# Minibinder design against an Arthrobacter helicase-associated domain-containing protein

A phenylalanine on one of the target's helices lies at the centre of this site, with histidines, arginines and a methionine nearby. The target is a helicase-associated domain-containing protein from Arthrobacter, and the starting design is a three-helix minibinder of 69 residues. None of these binders has been made or tested; structures and outcomes alike are computed.

Target sequence: MLPEWQVTPRSTGDAARWRGRLEALVVYRSSGQDWPRHRGAASAEEHQLGVWIHTQRFMLRRGSLDAAKIQALDAALPGWRTGRRSGRKPAQDV

Starting design: GEEEEEEEEASLEEIEELLLSLSGEELDEFMKYYYKQEDIYLRENGSMSPRQFRIFLKNVFREFKALNQ

Edits are always to the binder. Each trial is built on the parent, the best design so far, and compared with it.

1. The E6A, E13H, R54F variant shows better predicted binding. In helix 1, binder E13 pairs with target K69 but sits near the like-charged D14. H13 instead hydrogen-bonds to target R17, while binder E9 takes over the salt bridge, albeit close to target D66. In helix 3, F54 gives up a hydrogen bond to target S64. Position 6 has no steady contact. Relief of repulsion at 13 may help, though no edit is isolated. All three carry forward.

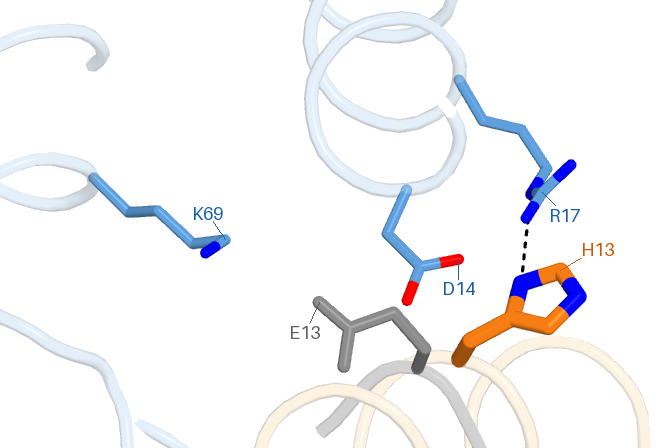
E13H with target D14, R17 and K69, showing the old side chain in gray, the new one in orange and target residues in blue. In every panel, a dashed line is a polar contact in that particular model; only those that persist from model to model count as bonds in the text.

2. It seems that S11A, Y35D and S47P, when placed in the parent, are highly unfavorable to predicted binding. In helix 2, binder Y35 lies against target F58 and R62. Aspartate only grazes F58, and binder F53 also loses that ring. Positions 11 and 47 make no lasting contact, so lost aromatic packing is a plausible cause.

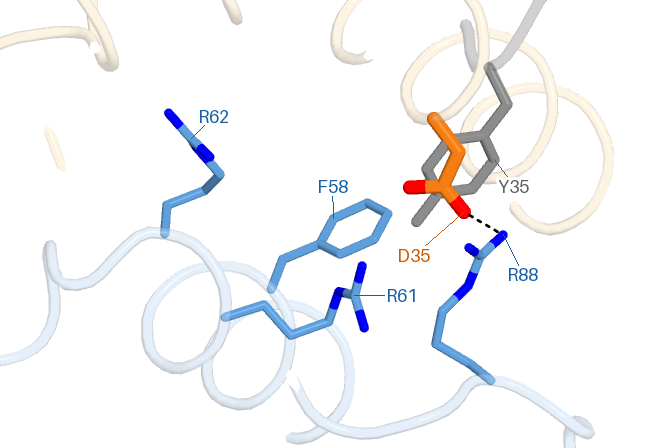
Y35D with target F58, R61, R62 and R88.

3. In this model, E16Q, L19F and K58A appear to leave the binder worse at binding the target. Binder Q16 retains the hydrogen bonds to target W52 and Q56, and binder position 58 is off the interface. F19 reaches beyond target T55 to H54 and F58, but binder Y35 and L57 lose their hold on F58. The new ring may crowd them out.

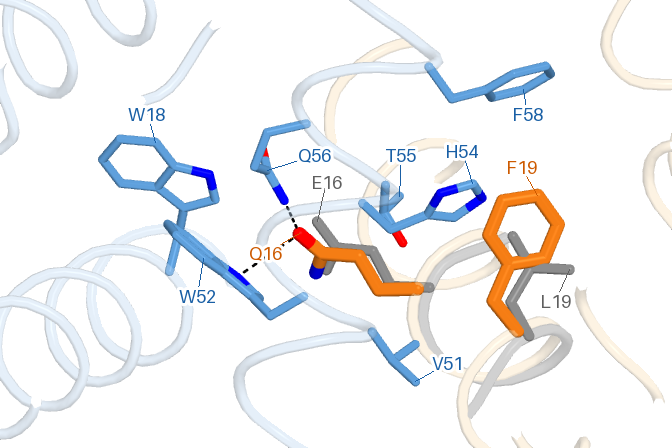
E16Q and L19F with target W52, H54, T55, Q56 and F58.

4. Binding is modelled for the L20A, Y35D, N59K variant, and the result is a large loss relative to the parent. Binder A20 sheds most of leucine's packing against target Q48 and V51, and position 59 makes no contact. D35 forms salt bridges with target R61 and R62, yet it and binder F53 no longer cover target F58. Charge pairing may be a poor substitute for that cover.

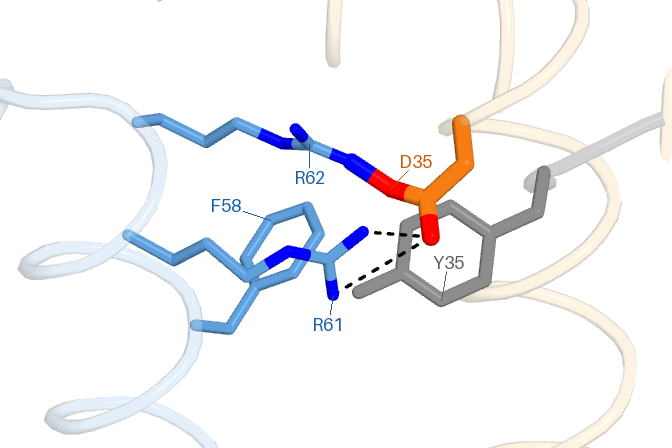
Y35D with target F58, R61 and R62.

5. With E16D, G24N and P50T, the design is predicted to rank far below the parent. It cannot be placed reliably on the target, so its contacts are unknown. In the parent, G24 is peripheral and P50 has no steady partner, whereas E16 hydrogen-bonds to target W52 and Q56. Aspartate keeps the charge but may be too short to reach them.

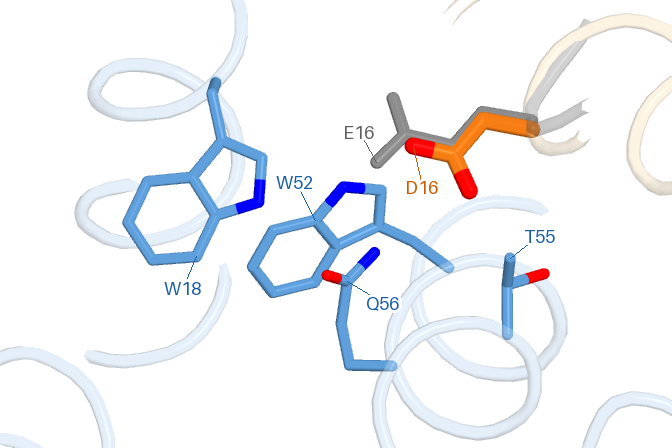
E16D overlaid on the parent's pose, with target W18, W52, T55 and Q56.

6. Compared with the parent, L20F, L27F and F54Q produce much looser predicted binding. Binder F20 adds contact with target R21 and W52, and F27 in helix 2 keeps leucine's partners, target H38, V51 and H54. Q54 leaves the interface, and binder E9 loses its salt bridge to target K69. The contacts do not clearly explain so large a drop.

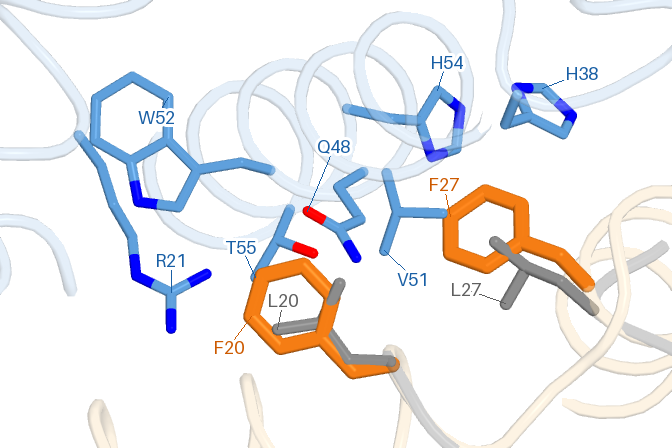
L20F and L27F with target R21, H38, Q48, V51, W52 and H54.

7. The L20V, E25K, Y34F variant shows far poorer predicted binding, with no dependable pose. Valine at 20 is a weaker helix former than leucine, lysine at 25 puts positive charge near target R39, and F34 removes the hydroxyl from a ring that rests on target F58 in the parent. Any of these could contribute.

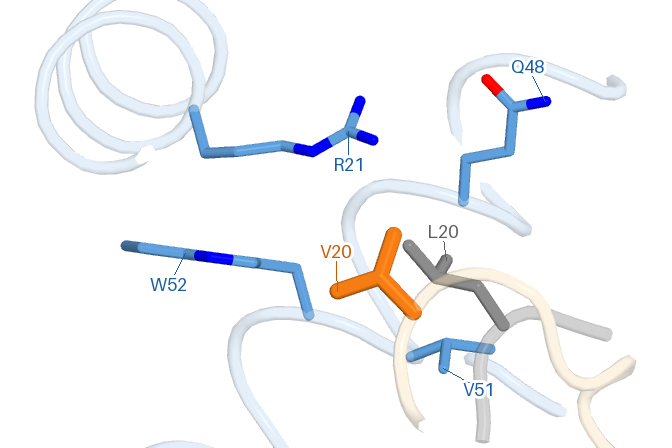
L20V with target R21, Q48, V51 and W52.

8. It seems that L12A, E16N and S47P are strongly unfavorable to modelled binding. Binder A12 loses most of leucine's contact with target M59 and K69, and loop position 47 stays off the interface. N16 merely brushes target W52, T55 and Q56, without glutamate's hydrogen bonds, which again suggests that reach matters at 16.

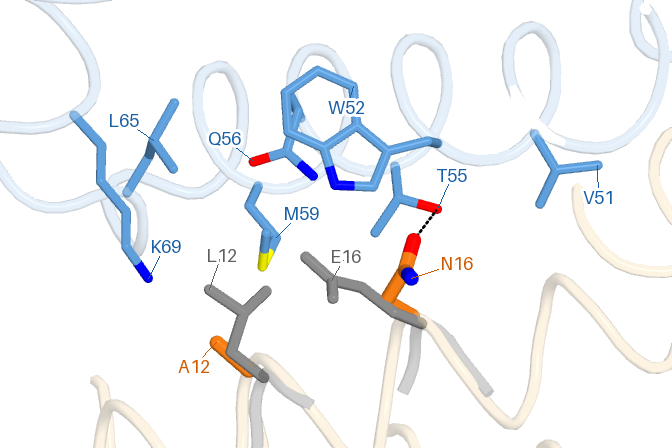
E16N and L12A with target W52, T55, Q56, M59 and K69.

9. In this model, H13Y, E16M and G24L appear to leave the binder much worse at binding the target. No trustworthy pose emerges. Methionine is long but cannot reproduce glutamate's hydrogen bonds, and tyrosine replaces the histidine that bonds to target R17. Leucine at 24 also adds bulk near target H38, R39 and H47, so the cause remains unresolved.

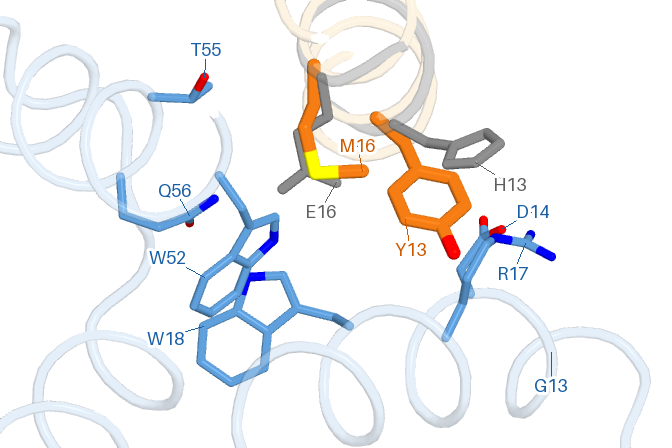
E16M and H13Y overlaid on the parent's pose, with target D14, R17, W52, T55 and Q56.

10. For the L27E, D28R, Y35F variant, the computed result is a large loss of binding relative to the parent. Its placement is uncertain, but the parent suggests reasons. E27 puts a charge where leucine nestles among target H38, V51 and H54. R28 reverses the charge that pairs with target R39. F35, which keeps its ring, is chemically the mildest edit.

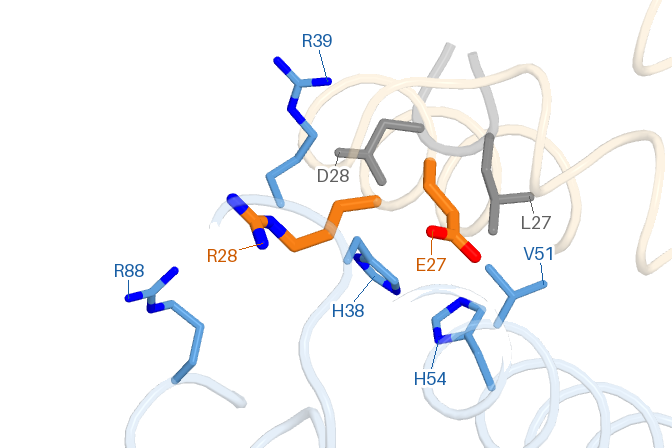
L27E and D28R with target H38, R39, V51 and H54.

11. With E9Q, L20T and L22H, the binder is expected to rank far below the parent, and no reliable pose is found. Q9 lacks the charge for a salt bridge to target K69, and threonine at 20 is poorly suited to a helix. The parent's loop residue L22 meets target H47 through a backbone hydrogen bond, so the role of its side chain is unclear.

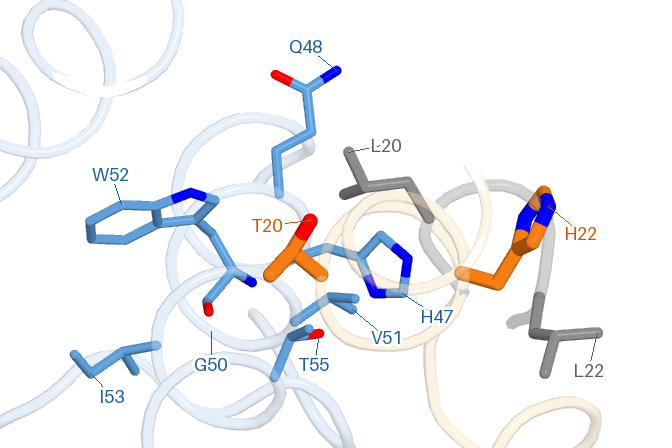
L20T and L22H overlaid on the parent's pose, with target H47, Q48, V51 and W52.

12. Relative to the parent, E9Q, L27S and F54L produce much looser computed binding. Binder Q9 loses the salt bridge to target K69, S27 only skims target H38 and H54, and L54 has no steady partner. Although unedited, binder E16 loses its hydrogen bonds and pairs with target R21 instead, suggesting that helix 1 shifts.

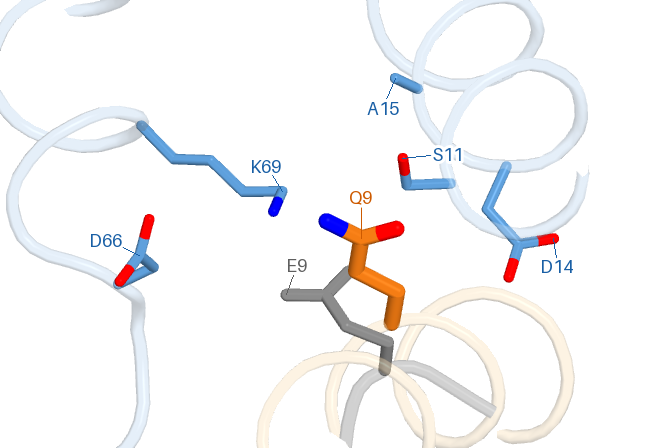
E9Q with target S11, D14, A15, D66 and K69.

13. The E9D, E16P, Y34F variant shows far poorer modelled binding. Binder D9 no longer reaches target K69. P16 still touches target T55, but loses the hydrogen bonds to W52 and Q56 and probably strains helix 1. F34 keeps target F58 and adds R62, making the helix 1 edits the likelier causes.

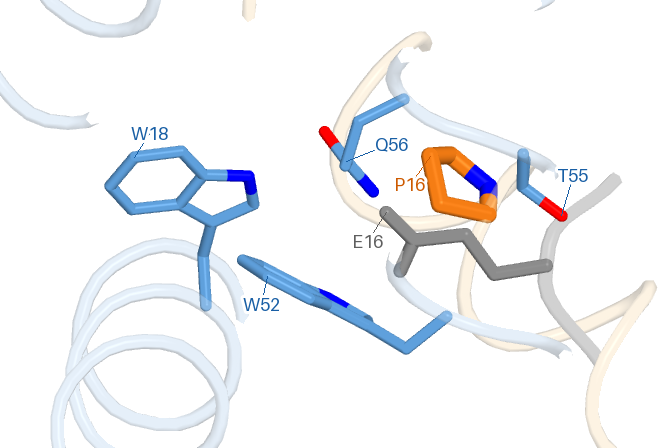
E16P with target W18, W52, T55 and Q56.

14. It seems that G1S, L12A and P50R, when placed in the parent, are favorable to predicted binding. In helix 3, R50 lies against target S64, where proline had no steady contact. A12 only lightly touches target M59 and K69, and S1 is off the interface. The new arginine contact may explain the gain. L12A is evidently tolerable here, which points suspicion in trial 8 toward its companions. All three edits carry forward.

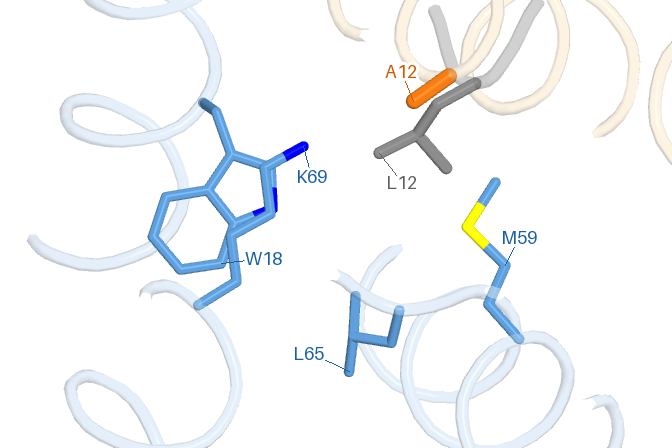
L12A with target W18, M59, L65 and K69.

15. In this model, L20E, G24E and E38Q appear to leave the binder much worse at binding the target. Binder E20 gains a salt bridge to target R21, and E24 reaches target R39 and the G40 backbone. However, Q38 reduces the salt bridge with target R62 to a hydrogen bond, and binder D28 loses its bond to target H38. These losses, or a charge beside nonpolar target V51, may outweigh the additions.

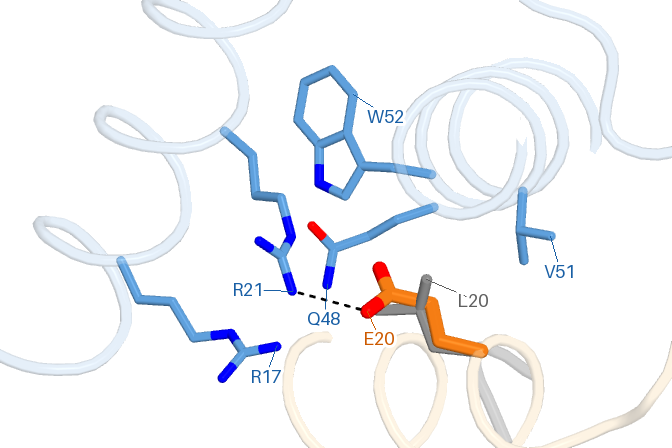
L20E with target R17, R21, Q48, V51 and W52.

16. Binding is computed for the A10R, L27W, Y35D variant, and the result is a loss relative to the parent. The binder's new R10 approaches the target's own R10, a likely repulsion. W27 retains target H38 and H54 but misses V51. D35 pairs with target R62 while giving up tyrosine's contact with F58 and hydrogen bond to R61. Each edit has a plausible cost.

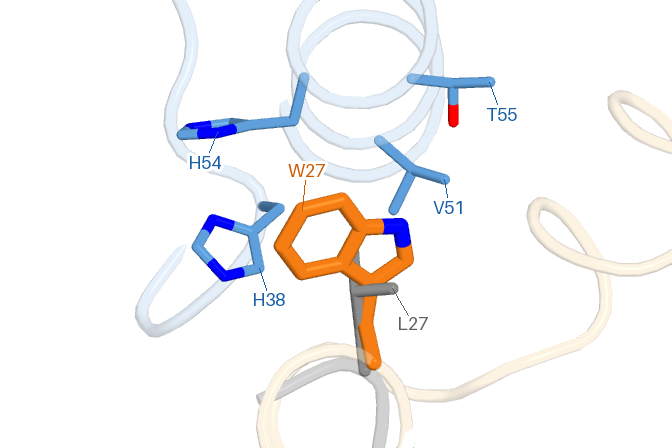
L27W with target H38, V51, H54 and T55.

17. With I15L, L20A and L57V, the binder is predicted to rank above the parent. Binder I15 touches only target M59, whereas L15 spans T55, F58 and M59. V57 stays on target F58, and binder F54 settles against M59. A20 gives up most of its packing, so fuller cover of the central patch may drive the gain. L20A thus looks a less likely cause of the loss in trial 4. All three edits carry forward.

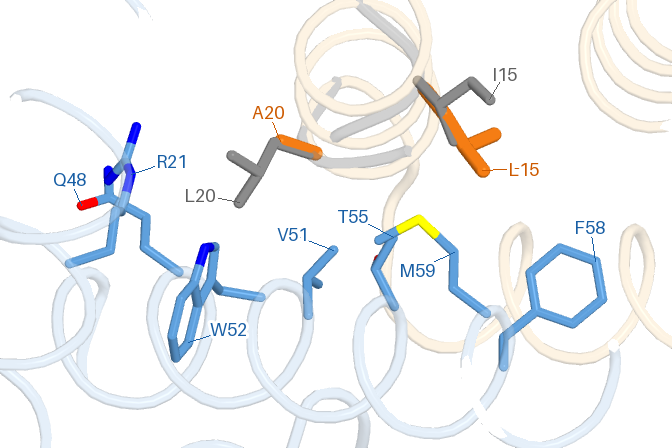
L20A and I15L with target Q48, V51, T55, F58 and M59.

18. Compared with the parent, E7Y, E17M and E38D produce roughly equivalent predicted binding. Binder positions 7 and 17 have no steady contact before or after. D38 loses glutamate's packing against target R62 but keeps the salt bridge, suggesting that charge matters more than length here. The parent is retained.

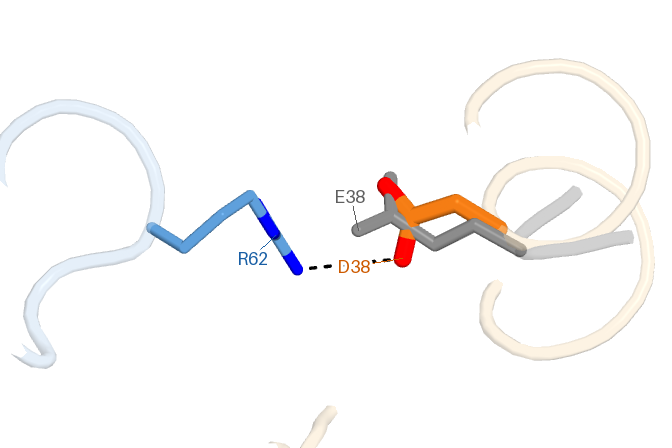
E38D with target R62.

The best design is that of trial 17, predicted to bind far better than the start. It carries G1S, E6A, L12A, E13H, I15L, L20A, P50R, R54F and L57V, and its interface is modelled with confidence.

Final design: SEEEEAEEEASAHELEELLASLSGEELDEFMKYYYKQEDIYLRENGSMSRRQFFIFVKNVFREFKALNQ

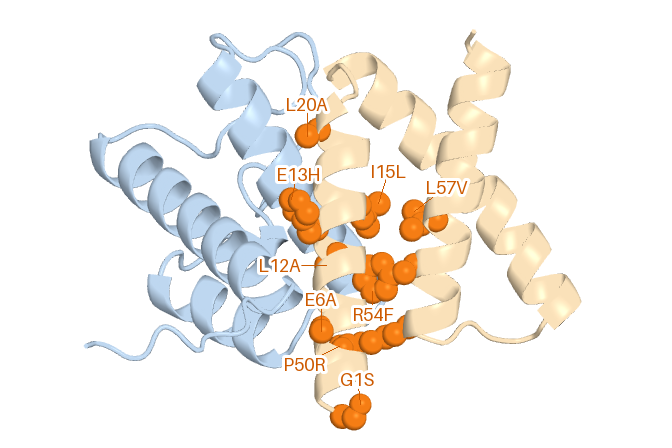
The final complex, with the target in pale blue, the binder in pale orange and side chains that differ from the start as orange spheres.

## What the predictions favor

Because edits come in groups, these preferences are inferences. The predictions favor broad nonpolar cover of target T55, F58 and M59, supplied by binder L15, L19, M31, Y34, Y35, F53, F54 and V57. They also favor leucine at binder position 27, against target H38, V51 and H54, and glutamate at 16, hydrogen-bonded to target Q56. Every variant that replaces either one fares worse.

Around this core, the predictions favor polar partners for the target's basic residues: binder E9 for target K69, H13 for target R17, D28 for target R39, and either acid at 38 for target R62. Arginine suits binder position 50, where in the final design it hydrogen-bonds to the backbone of target G63 and L65. Alanine suffices at 12 and 20.

Designs are predicted to do better when they avoid aspartate at 35, removal of the acids at 9, 28 or 38, like charges facing across the interface, and bulky rings at 19, 20 or 27. Added contacts alone do not ensure better predicted binding, particularly when existing packing or hydrogen bonds are lost alongside them.